Antibody substitutions against an ExbD/TolR family protein

The target, an ExbD/TolR family protein from Moraxella atlantae: MQISIDKNGQLFWDDTAITFAELDTRFAEQGRLAEPPTIQLCADQDSRYDTVAQVLATASQNQLTKIAFVNDL

The starting antibody Fv: VH: EVQLVESGGGLVQPGGSLRLSCAASGFTFSSYAMHWVRQAPGKGLEWVARIDPDDGSTRYADSVKGRFTISADTSKNTAYLQMNSLRAEDTAVYYCAKNLLFEYWDFFDVWGQGTLVTVSS VL: DIQMTQSPSSLSASVGDRVTITCRASQDIYQYGLDSLAWYQQKPGKAPKLLIYWAFFLQSGVPSRFSGSGSGTDFTLTISSLQPEDFATYYCQQGKSSPWTFGQGTKVEIK

Backbone model:
């Protein structure tokens, strides 16, 4: 799946806007899979440093530790 | 509860061998890289070795390359450090530590209590 | 190899003091939008405890009097009001590349 962060700090799961609370719930579901997926992270270059860190910390807390960084084209 | 427990330390003569174990519980073992970090008496911390339990890839500090081997048994949730050709300078407390994330940033969020290795004649 | 240099090597302080410890990397440890720097606390006879990672991000369960700042090569750990349980040795560590190196440590002692 792809997680996107726009310049205003809005989170997207693939193309759907989500909240941090929903992100945590969905990450927990994915972390319980037999083979947890790779997170594709696409963060706007102007996105807040602390927002990027919080997304990644939430992933790690839910045992999702395979991350691929994707540049927006 | 995430827990790491080291065992296998002891007194050994120079040139001898020892195998350390790190039993893990409370997390998905294959999701995180495992490390060994050592601390000589009264000294700072020195990273020793890393294994990714998923693909088996390894890294070693130059001071131990060719002498130490890190391995993992995912069926037992256990990492190992095989130490051969031991030297006096290998005398230290050996900690196992869990990586927070196994790629890009290696930070050690959970540590065992350590096991002492003394290399002395 | 990336060398990590801490300053000071030791300090004496009283309960309630603001304490600042610095760490310098021999090269940039910025990676994928975050600085690859962690801070650890270690008490005698105990394993190190992770306090802060990504230079500023507080590990769960760590009191808010601990904070981190800096970027690139120059980093700072601050204890805003030193408590009796904070007398320990503190280490910085770069998490960017093998070998994963630590600073030499800063011992914080009671005055």
């Amino acid at each position: 799946m792809q997680i996107s962060i726009d310049k205003n700090g809005q989170l997207f799961w693939d193309d759907t806007a989500i909240t941090f609370a929903e992100l945590d719930t969905r990450f927990a579901e994915q972390g319980r899979l037999a083979e947890p997926p790779t997170i594709q992270l696409c963060a706007d270059q102007d996105s807040r440093y602390d927002t990027v860190a919080q997304v990644l910390a939430t992933a790690s807390q839910n045992q999702l530790t395979k991350i691929a960084f994707v540049n927006d084209l | 509860e995430v827990q790491l427990v080291e065992s296998g330390g002891g007194l050994v003569q120079p040139g001898g061998s020892l195998r350390l174990s790190c039993a893990a519980s409370g997390f998905t073992f294959s999701s995180y890289a495992m490390h060994w970090v050592r601390q000589a008496p009264g000294k700072g911390l020195e990273w020793v070795a890393r294994i990714d339990p998923d693909d088996g890839s390894t890294r070693y500090a130059d001071s131990v390359k060719g002498r130490f081997t890190i391995s993992a048994d995912t069926s037992k949730n256990t990492a190992y450090l095989q130490m051969n050709s031991l030297r006096a300078e290998d005398t230290a407390v050996y900690y196992c530590a869990k990586n927070l994330l196994f790629e890009y940033w290696d930070f050690f969020d959970v540590w065992g209590q350590g096991t002492l290795v003394t290399v002395s004649s | 190899d990336i060398q990590m240099t801490q300053s000071p090597s030791s300090l004496s302080a009283s309960v309630g003091d603001r304490v600042t410890i610095t760490c310098r990397a021999s090269q940039d440890i910025y990676q994928y939008g975050l600085d690859s720097l962690a801070w650890y606390q270690q008490k005698p006879g105990k394993a190190p405890k992770l306090l802060i990672y990504w230079a500023f991000f507080l590990q769960s369960g760590v009191p808010s009097r601990f904070s981190g700042s800096g970027s690139g090569t120059d980093f700072t750990l601050t204890i805003s009001s030193l408590q009796p349980e904070d007398f320990a040795t503190y280490y910085c560590q770069q998490g960017k590349s093998s070998p994963w190196t630590f600073g030499q440590g800063t011992k914080v002692e009671i005055k």

The site includes a helical face from target Y49 to S60, strand residues K66, I67 and F69, and neighboring loops. The heavy chain (HC) initially lies over target S60, Q63, T65 and the strand, while the light chain (LC) covers much of the helix. Numbering is sequential along each chain. Every structure and binding effect here is computed, and none is measured. Each trial alters the template, the best design so far.

1. Problem: What follows from Q to H at LC position 31? Solution: The predicted effect is negative, and the template stays. LC Q31, in CDR-L1, has no stable contact with the target, and the variant cannot be placed reliably. Contacts do not explain the loss.

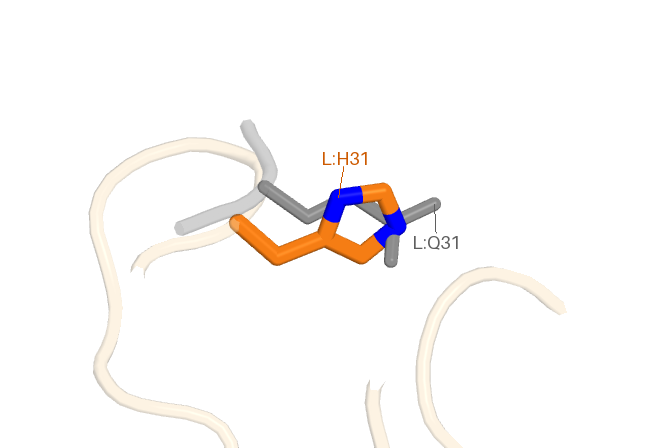
Q to H at LC position 31, with the old side chain gray and the new orange; target residues, blue in these close-ups, are too distant to appear. Each close-up shows one of several predicted models, with close polar atoms joined by dashes; some don't hold up in repeat predictions, and the text doesn't count them.

2. Problem: How does L to A at HC position 101 fare? Solution: The predicted effect is negative, so the template is unchanged. In CDR-H3, HC L101 rests against target S60 and I67. A lone methyl group may cover too little surface, though the variant's binding geometry is uncertain.

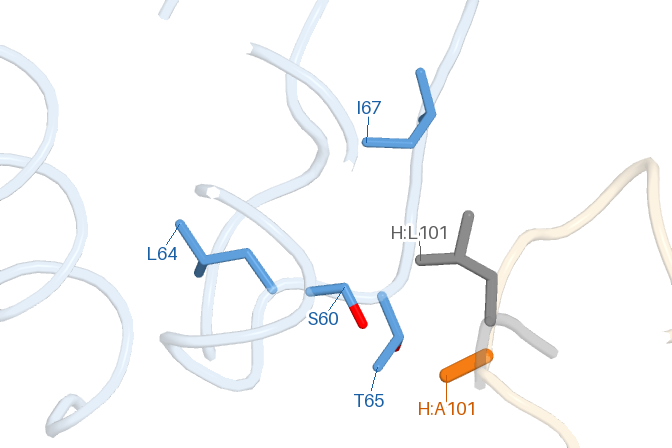
L to A at HC position 101, with target S60, L64, T65 and I67.

3. Problem: What about Y to D at LC position 32? Solution: The substitution is dropped, its predicted effect negative. LC Y32 lies against target F69. A short, charged side chain is probably a poor partner for that ring, but no dependable model of the complex confirms this.

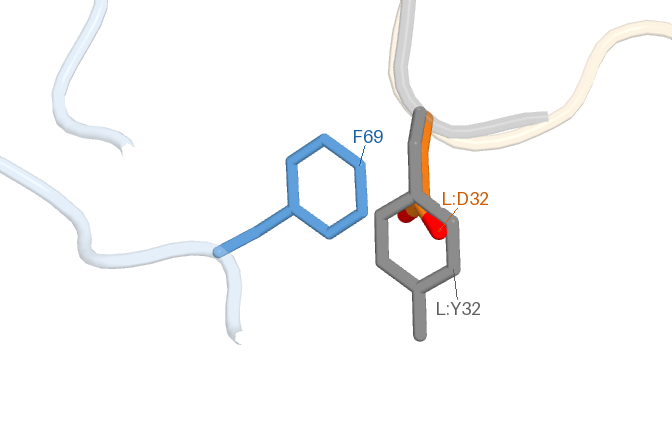
Y to D at LC position 32, overlaid on the template's pose near target F69.

4. Problem: What does Y to F at LC position 53 do? Solution: It has a negative predicted effect and is set aside. This framework tyrosine only grazes target A57. With its hydroxyl gone, the binder's placement is uncertain, and so slight a contact offers little explanation.

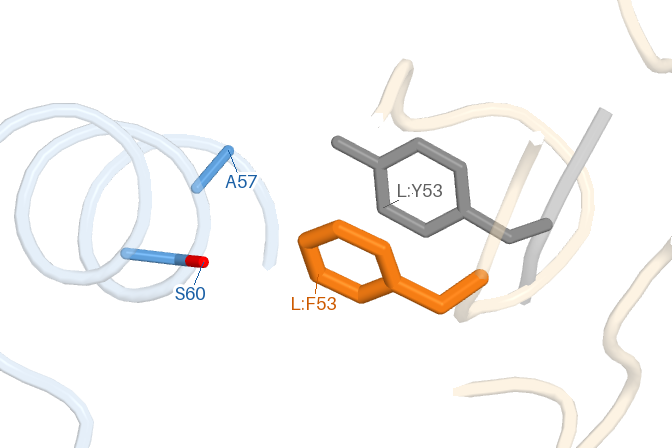
Y to F at LC position 53, with target A57 and S60.

5. Problem: What happens with Y to F at HC position 104, G to L at LC position 33 and D to E at LC position 35? Solution: The predicted effect is positive, and all three enter the template. HC F104 still meets target I67 and F69, without tyrosine's hydrogen bond to the I67 backbone. LC L33 rests on target V52, whereas glycine only brushed Y49. LC E35 keeps the backbone hydrogen bond to target Y49 but loses the other one. Nonpolar packing may outweigh the lost bonds, though no single substitution can be credited.

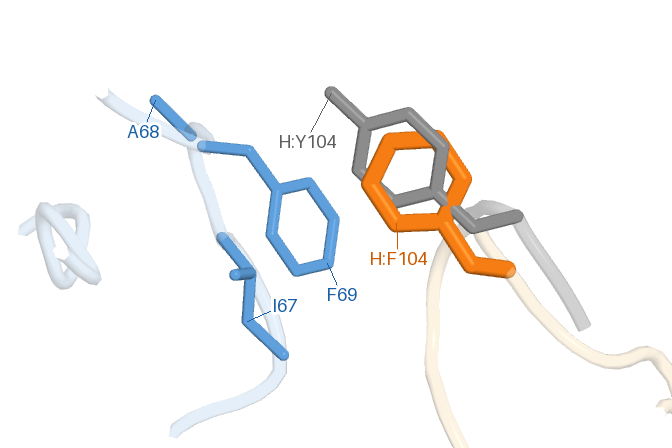
Y to F at HC position 104, with target I67, A68 and F69.

6. Problem: On this template, what comes of Q to H at LC position 31? Solution: The predicted effect is strongly positive, and histidine is adopted. Neither residue holds a contact with the target, but LC L33 now reaches target A43 and Q45, and LC W54 reaches A57. The benefit is probably indirect, through loop shape. Set beside trial 1, it shows that a substitution's effect can depend on the surrounding sequence.

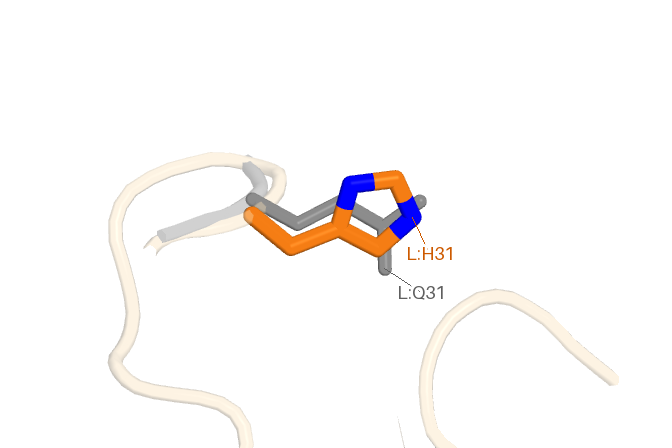
Q to H at LC position 31, with no target residue near enough to draw.

7. Problem: Consider S to N at HC position 31, L to Q at HC position 101 and L to M at LC position 34: what results? Solution: The set is rejected for a strongly negative predicted effect. HC N31 loses serine's backbone hydrogen bond to target T65. HC Q101 still meets target S60 and T65, and LC M34 adds L56 to its contacts with Y49, V52 and A53. Elsewhere, backbone hydrogen bonds from HC T28 to target Q63 and HC F102 to target T65 disappear. These losses may matter most, but the blame cannot be divided.

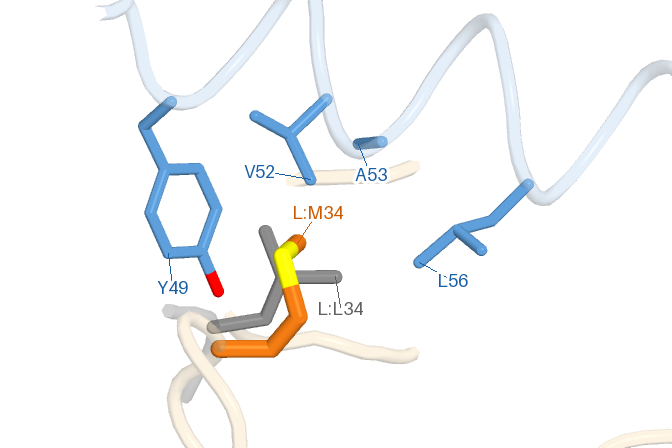
L to M at LC position 34, with target Y49, V52, A53 and L56.

8. Problem: How does Y to S at LC position 32 compare? Solution: The predicted effect is negative, and tyrosine stays. Serine keeps target F69 but loses L73, while LC L33 shifts from target A43 and Q45 toward F69. The large ring may both cover nonpolar surface and position its neighbor.

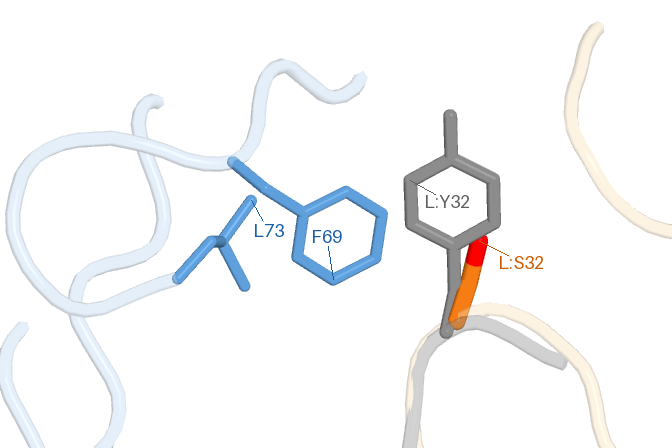
Y to S at LC position 32, with target F69 and L73.

9. Problem: What follows from L to Y at HC position 100? Solution: A strongly negative predicted effect leaves leucine in the template. Its backbone hydrogen bond to target S60 gives way to simple packing, and the backbone bonds of HC T28 and HC F102 vanish too. The bulkier ring probably displaces CDR-H3.

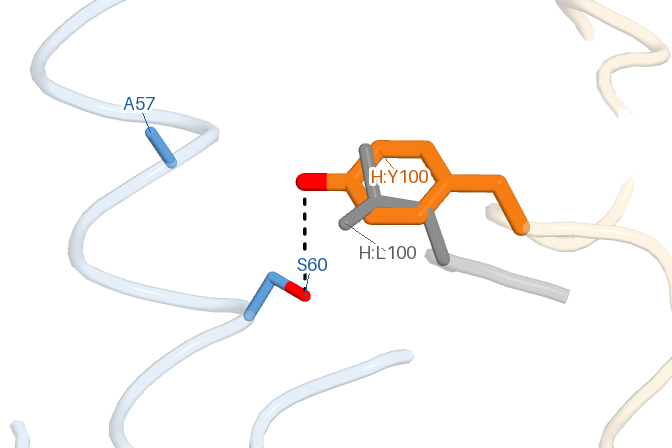
L to Y at HC position 100, with target A57 and S60.

10. Problem: What comes of Y to M at HC position 32, Y to N at LC position 32 and L to Y at LC position 33? Solution: Together their predicted effect is strongly negative, and none is kept. HC M32 still meets target T65, but LC N32 loses target L73. LC Y33 gains target F69 and a hydrogen bond to the A43 backbone while giving up D44, Q45 and L73. HC T28 and HC S31 also lose backbone bonds. One new hydrogen bond apparently cannot offset these losses.

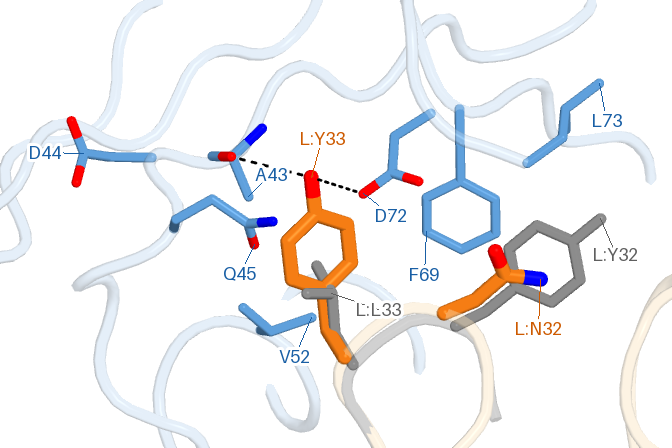
Y to N at LC position 32 and L to Y at LC position 33, with target A43, D44, Q45, V52, F69 and L73.

11. Problem: How do T to G at HC position 28, F to I at HC position 104 and L to V at LC position 33 fare? Solution: The template stands, since the predicted effect is strongly negative. HC G28 loses both hydrogen bonds to target Q63, while HC I104 retains target I67 and F69. LC V33 meets target V52 and F69 but misses A43, D44, Q45 and L73. Valine may be too short, although this trial cannot isolate it.

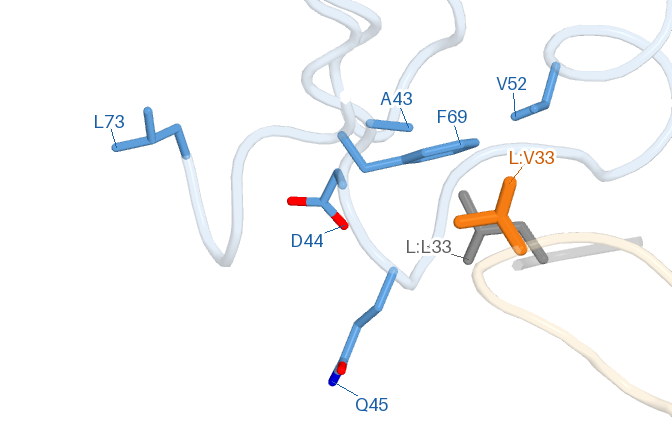
L to V at LC position 33, with target A43, D44, Q45, V52, F69 and L73.

12. Problem: What does F to L at LC position 57 do? Solution: The predicted effect is positive, and leucine joins the template. In CDR-L2, phenylalanine spanned target A53, Q54 and A57; leucine touches only A53, which LC F56 now meets too. A smaller side chain may let the loop settle better against the helix.

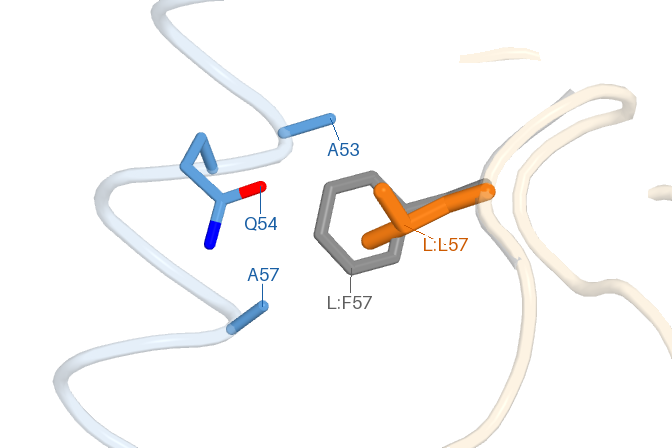
F to L at LC position 57, with target A53, Q54 and A57.

13. Problem: What about L to M at LC position 33? Solution: The predicted effect is strongly negative, so leucine remains. Methionine keeps target A43 and V52 but loses D44, Q45 and L73. Both side chains are nonpolar, which suggests that leucine's branched shape matters.

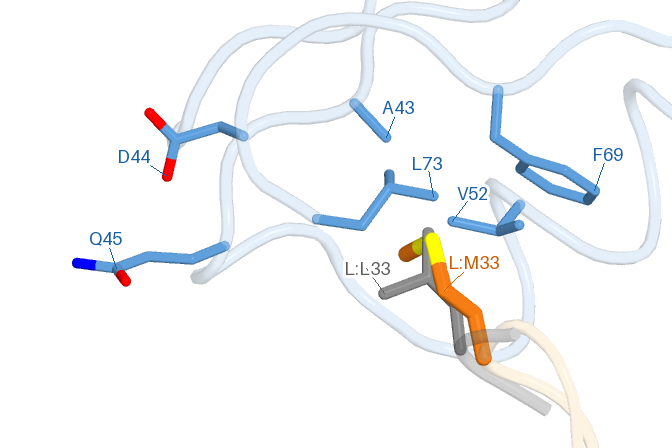
L to M at LC position 33, with target A43, D44, Q45, V52, F69 and L73.

14. Problem: What results from L to Y at LC position 57? Solution: Tyrosine brings a strongly negative predicted effect and is discarded. It restores contact with target Q54 and A57, but LC L33 loses target D44, Q45 and L73. As with phenylalanine, a ring here may hinder the light chain's overall fit.

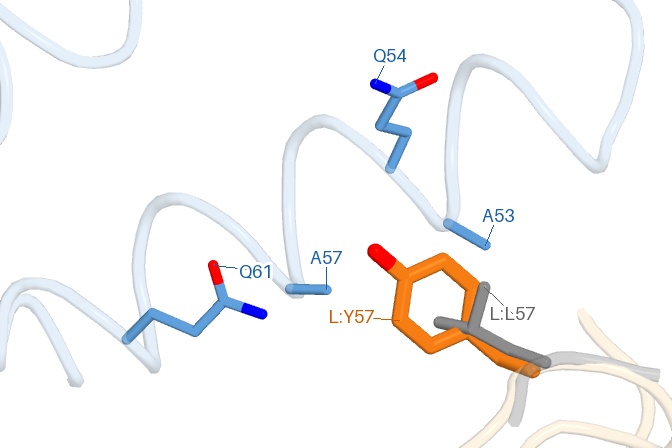
L to Y at LC position 57, with target A53, Q54, A57 and Q61.

15. Problem: How does L to P at HC position 101 compare? Solution: Proline is carried forward with a positive predicted effect. It keeps target S60 and adds T65, while HC F102 gains target S60, HC W105 gains I67 and LC L33 gains F69. Proline restricts the backbone and may hold CDR-H3 in a suitable shape, which alanine would not do.

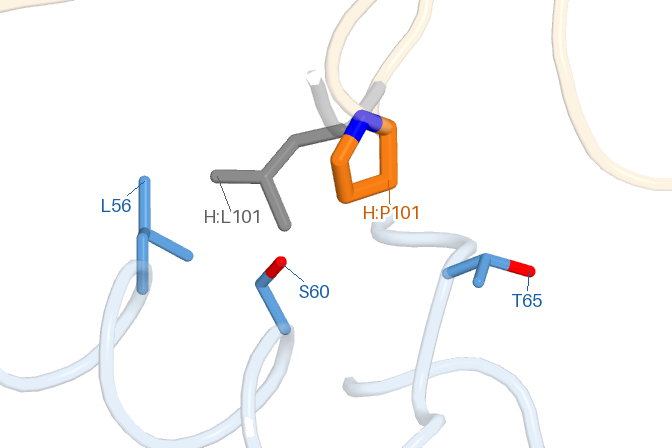
L to P at HC position 101, with target L56, S60 and T65.

16. Problem: What follows from P to R at HC position 101? Solution: The predicted effect is strongly negative, and proline stays. Arginine forms hydrogen bonds to target S60 and the T65 backbone. However, HC F102 loses its backbone bond to T65, and both it and HC W105 lose target I67. The long, charged side chain seems to gain contacts at its neighbors' expense.

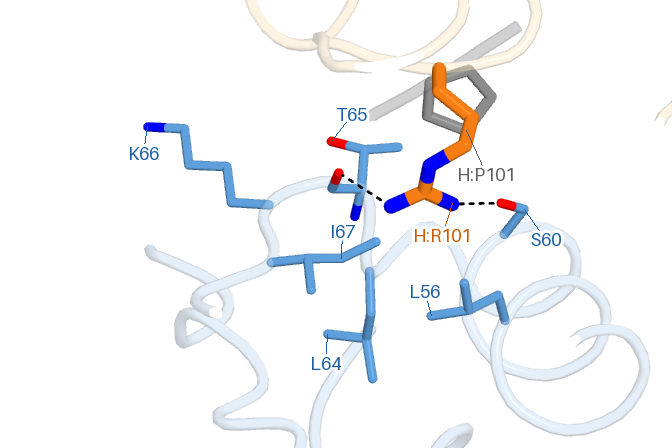
P to R at HC position 101, with target L56, S60, L64, T65, K66 and I67.

17. Problem: What does D to S at HC position 54 do? Solution: The predicted effect is about neutral, and the template keeps aspartate. In CDR-H2, it forms a salt bridge with target K66, whereas serine makes no lasting contact. The bridge probably adds little, as is common when water competes for the charges.

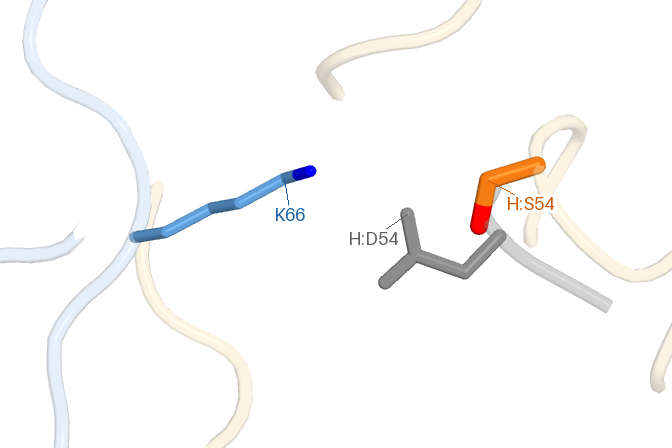
D to S at HC position 54, with target K66.

The best design overall is the template from trial 15, with a confidently modelled interface and a strongly positive predicted effect relative to the start. It carries HC P101 and F104, and LC H31, L33, E35 and L57.

Its sequence: VH: EVQLVESGGGLVQPGGSLRLSCAASGFTFSSYAMHWVRQAPGKGLEWVARIDPDDGSTRYADSVKGRFTISADTSKNTAYLQMNSLRAEDTAVYYCAKNLPFEFWDFFDVWGQGTLVTVSS VL: DIQMTQSPSSLSASVGDRVTITCRASQDIYHYLLESLAWYQQKPGKAPKLLIYWAFLLQSGVPSRFSGSGSGTDFTLTISSLQPEDFATYYCQQGKSSPWTFGQGTKVEIK

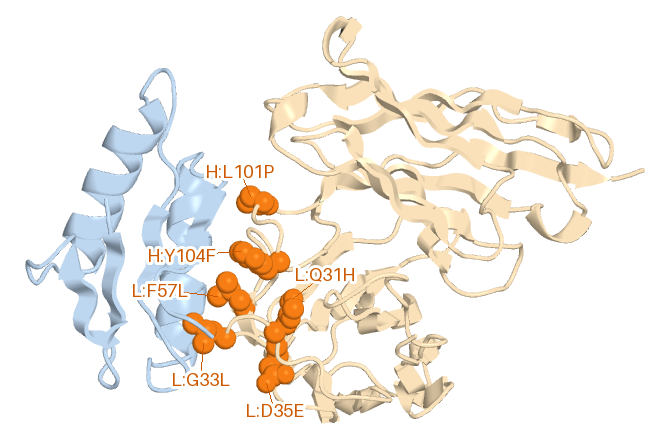
The final complex, with the target pale blue, the binder pale orange and side chains differing from the start as orange spheres.

The predictions favor well-fitted nonpolar packing, supported by backbone hydrogen bonds. HC F102, F104 and W105 together cover target L56, I67 and F69, with HC F102 bonded backbone to backbone with target T65. Beside them, leucine is preferred to tyrosine at HC position 100, and rigid proline at HC position 101. On the light chain, the models favor tyrosine at position 32 against target F69 and L73, branched leucine at 33 against the target's A43 to Q45 loop, and histidine at 31 once the trial 5 substitutions are present. LC L34, E35, W54 and F56 hold the helix around target Y49 and A53, with leucine preferred at LC position 57.

The predictions disfavor rings at LC position 57, small polar residues at LC position 32, and alanine or arginine at HC position 101, while the salt bridge to target K66 appears dispensable. They also weigh against adding a hydrogen bond at the cost of neighboring packing and backbone bonds.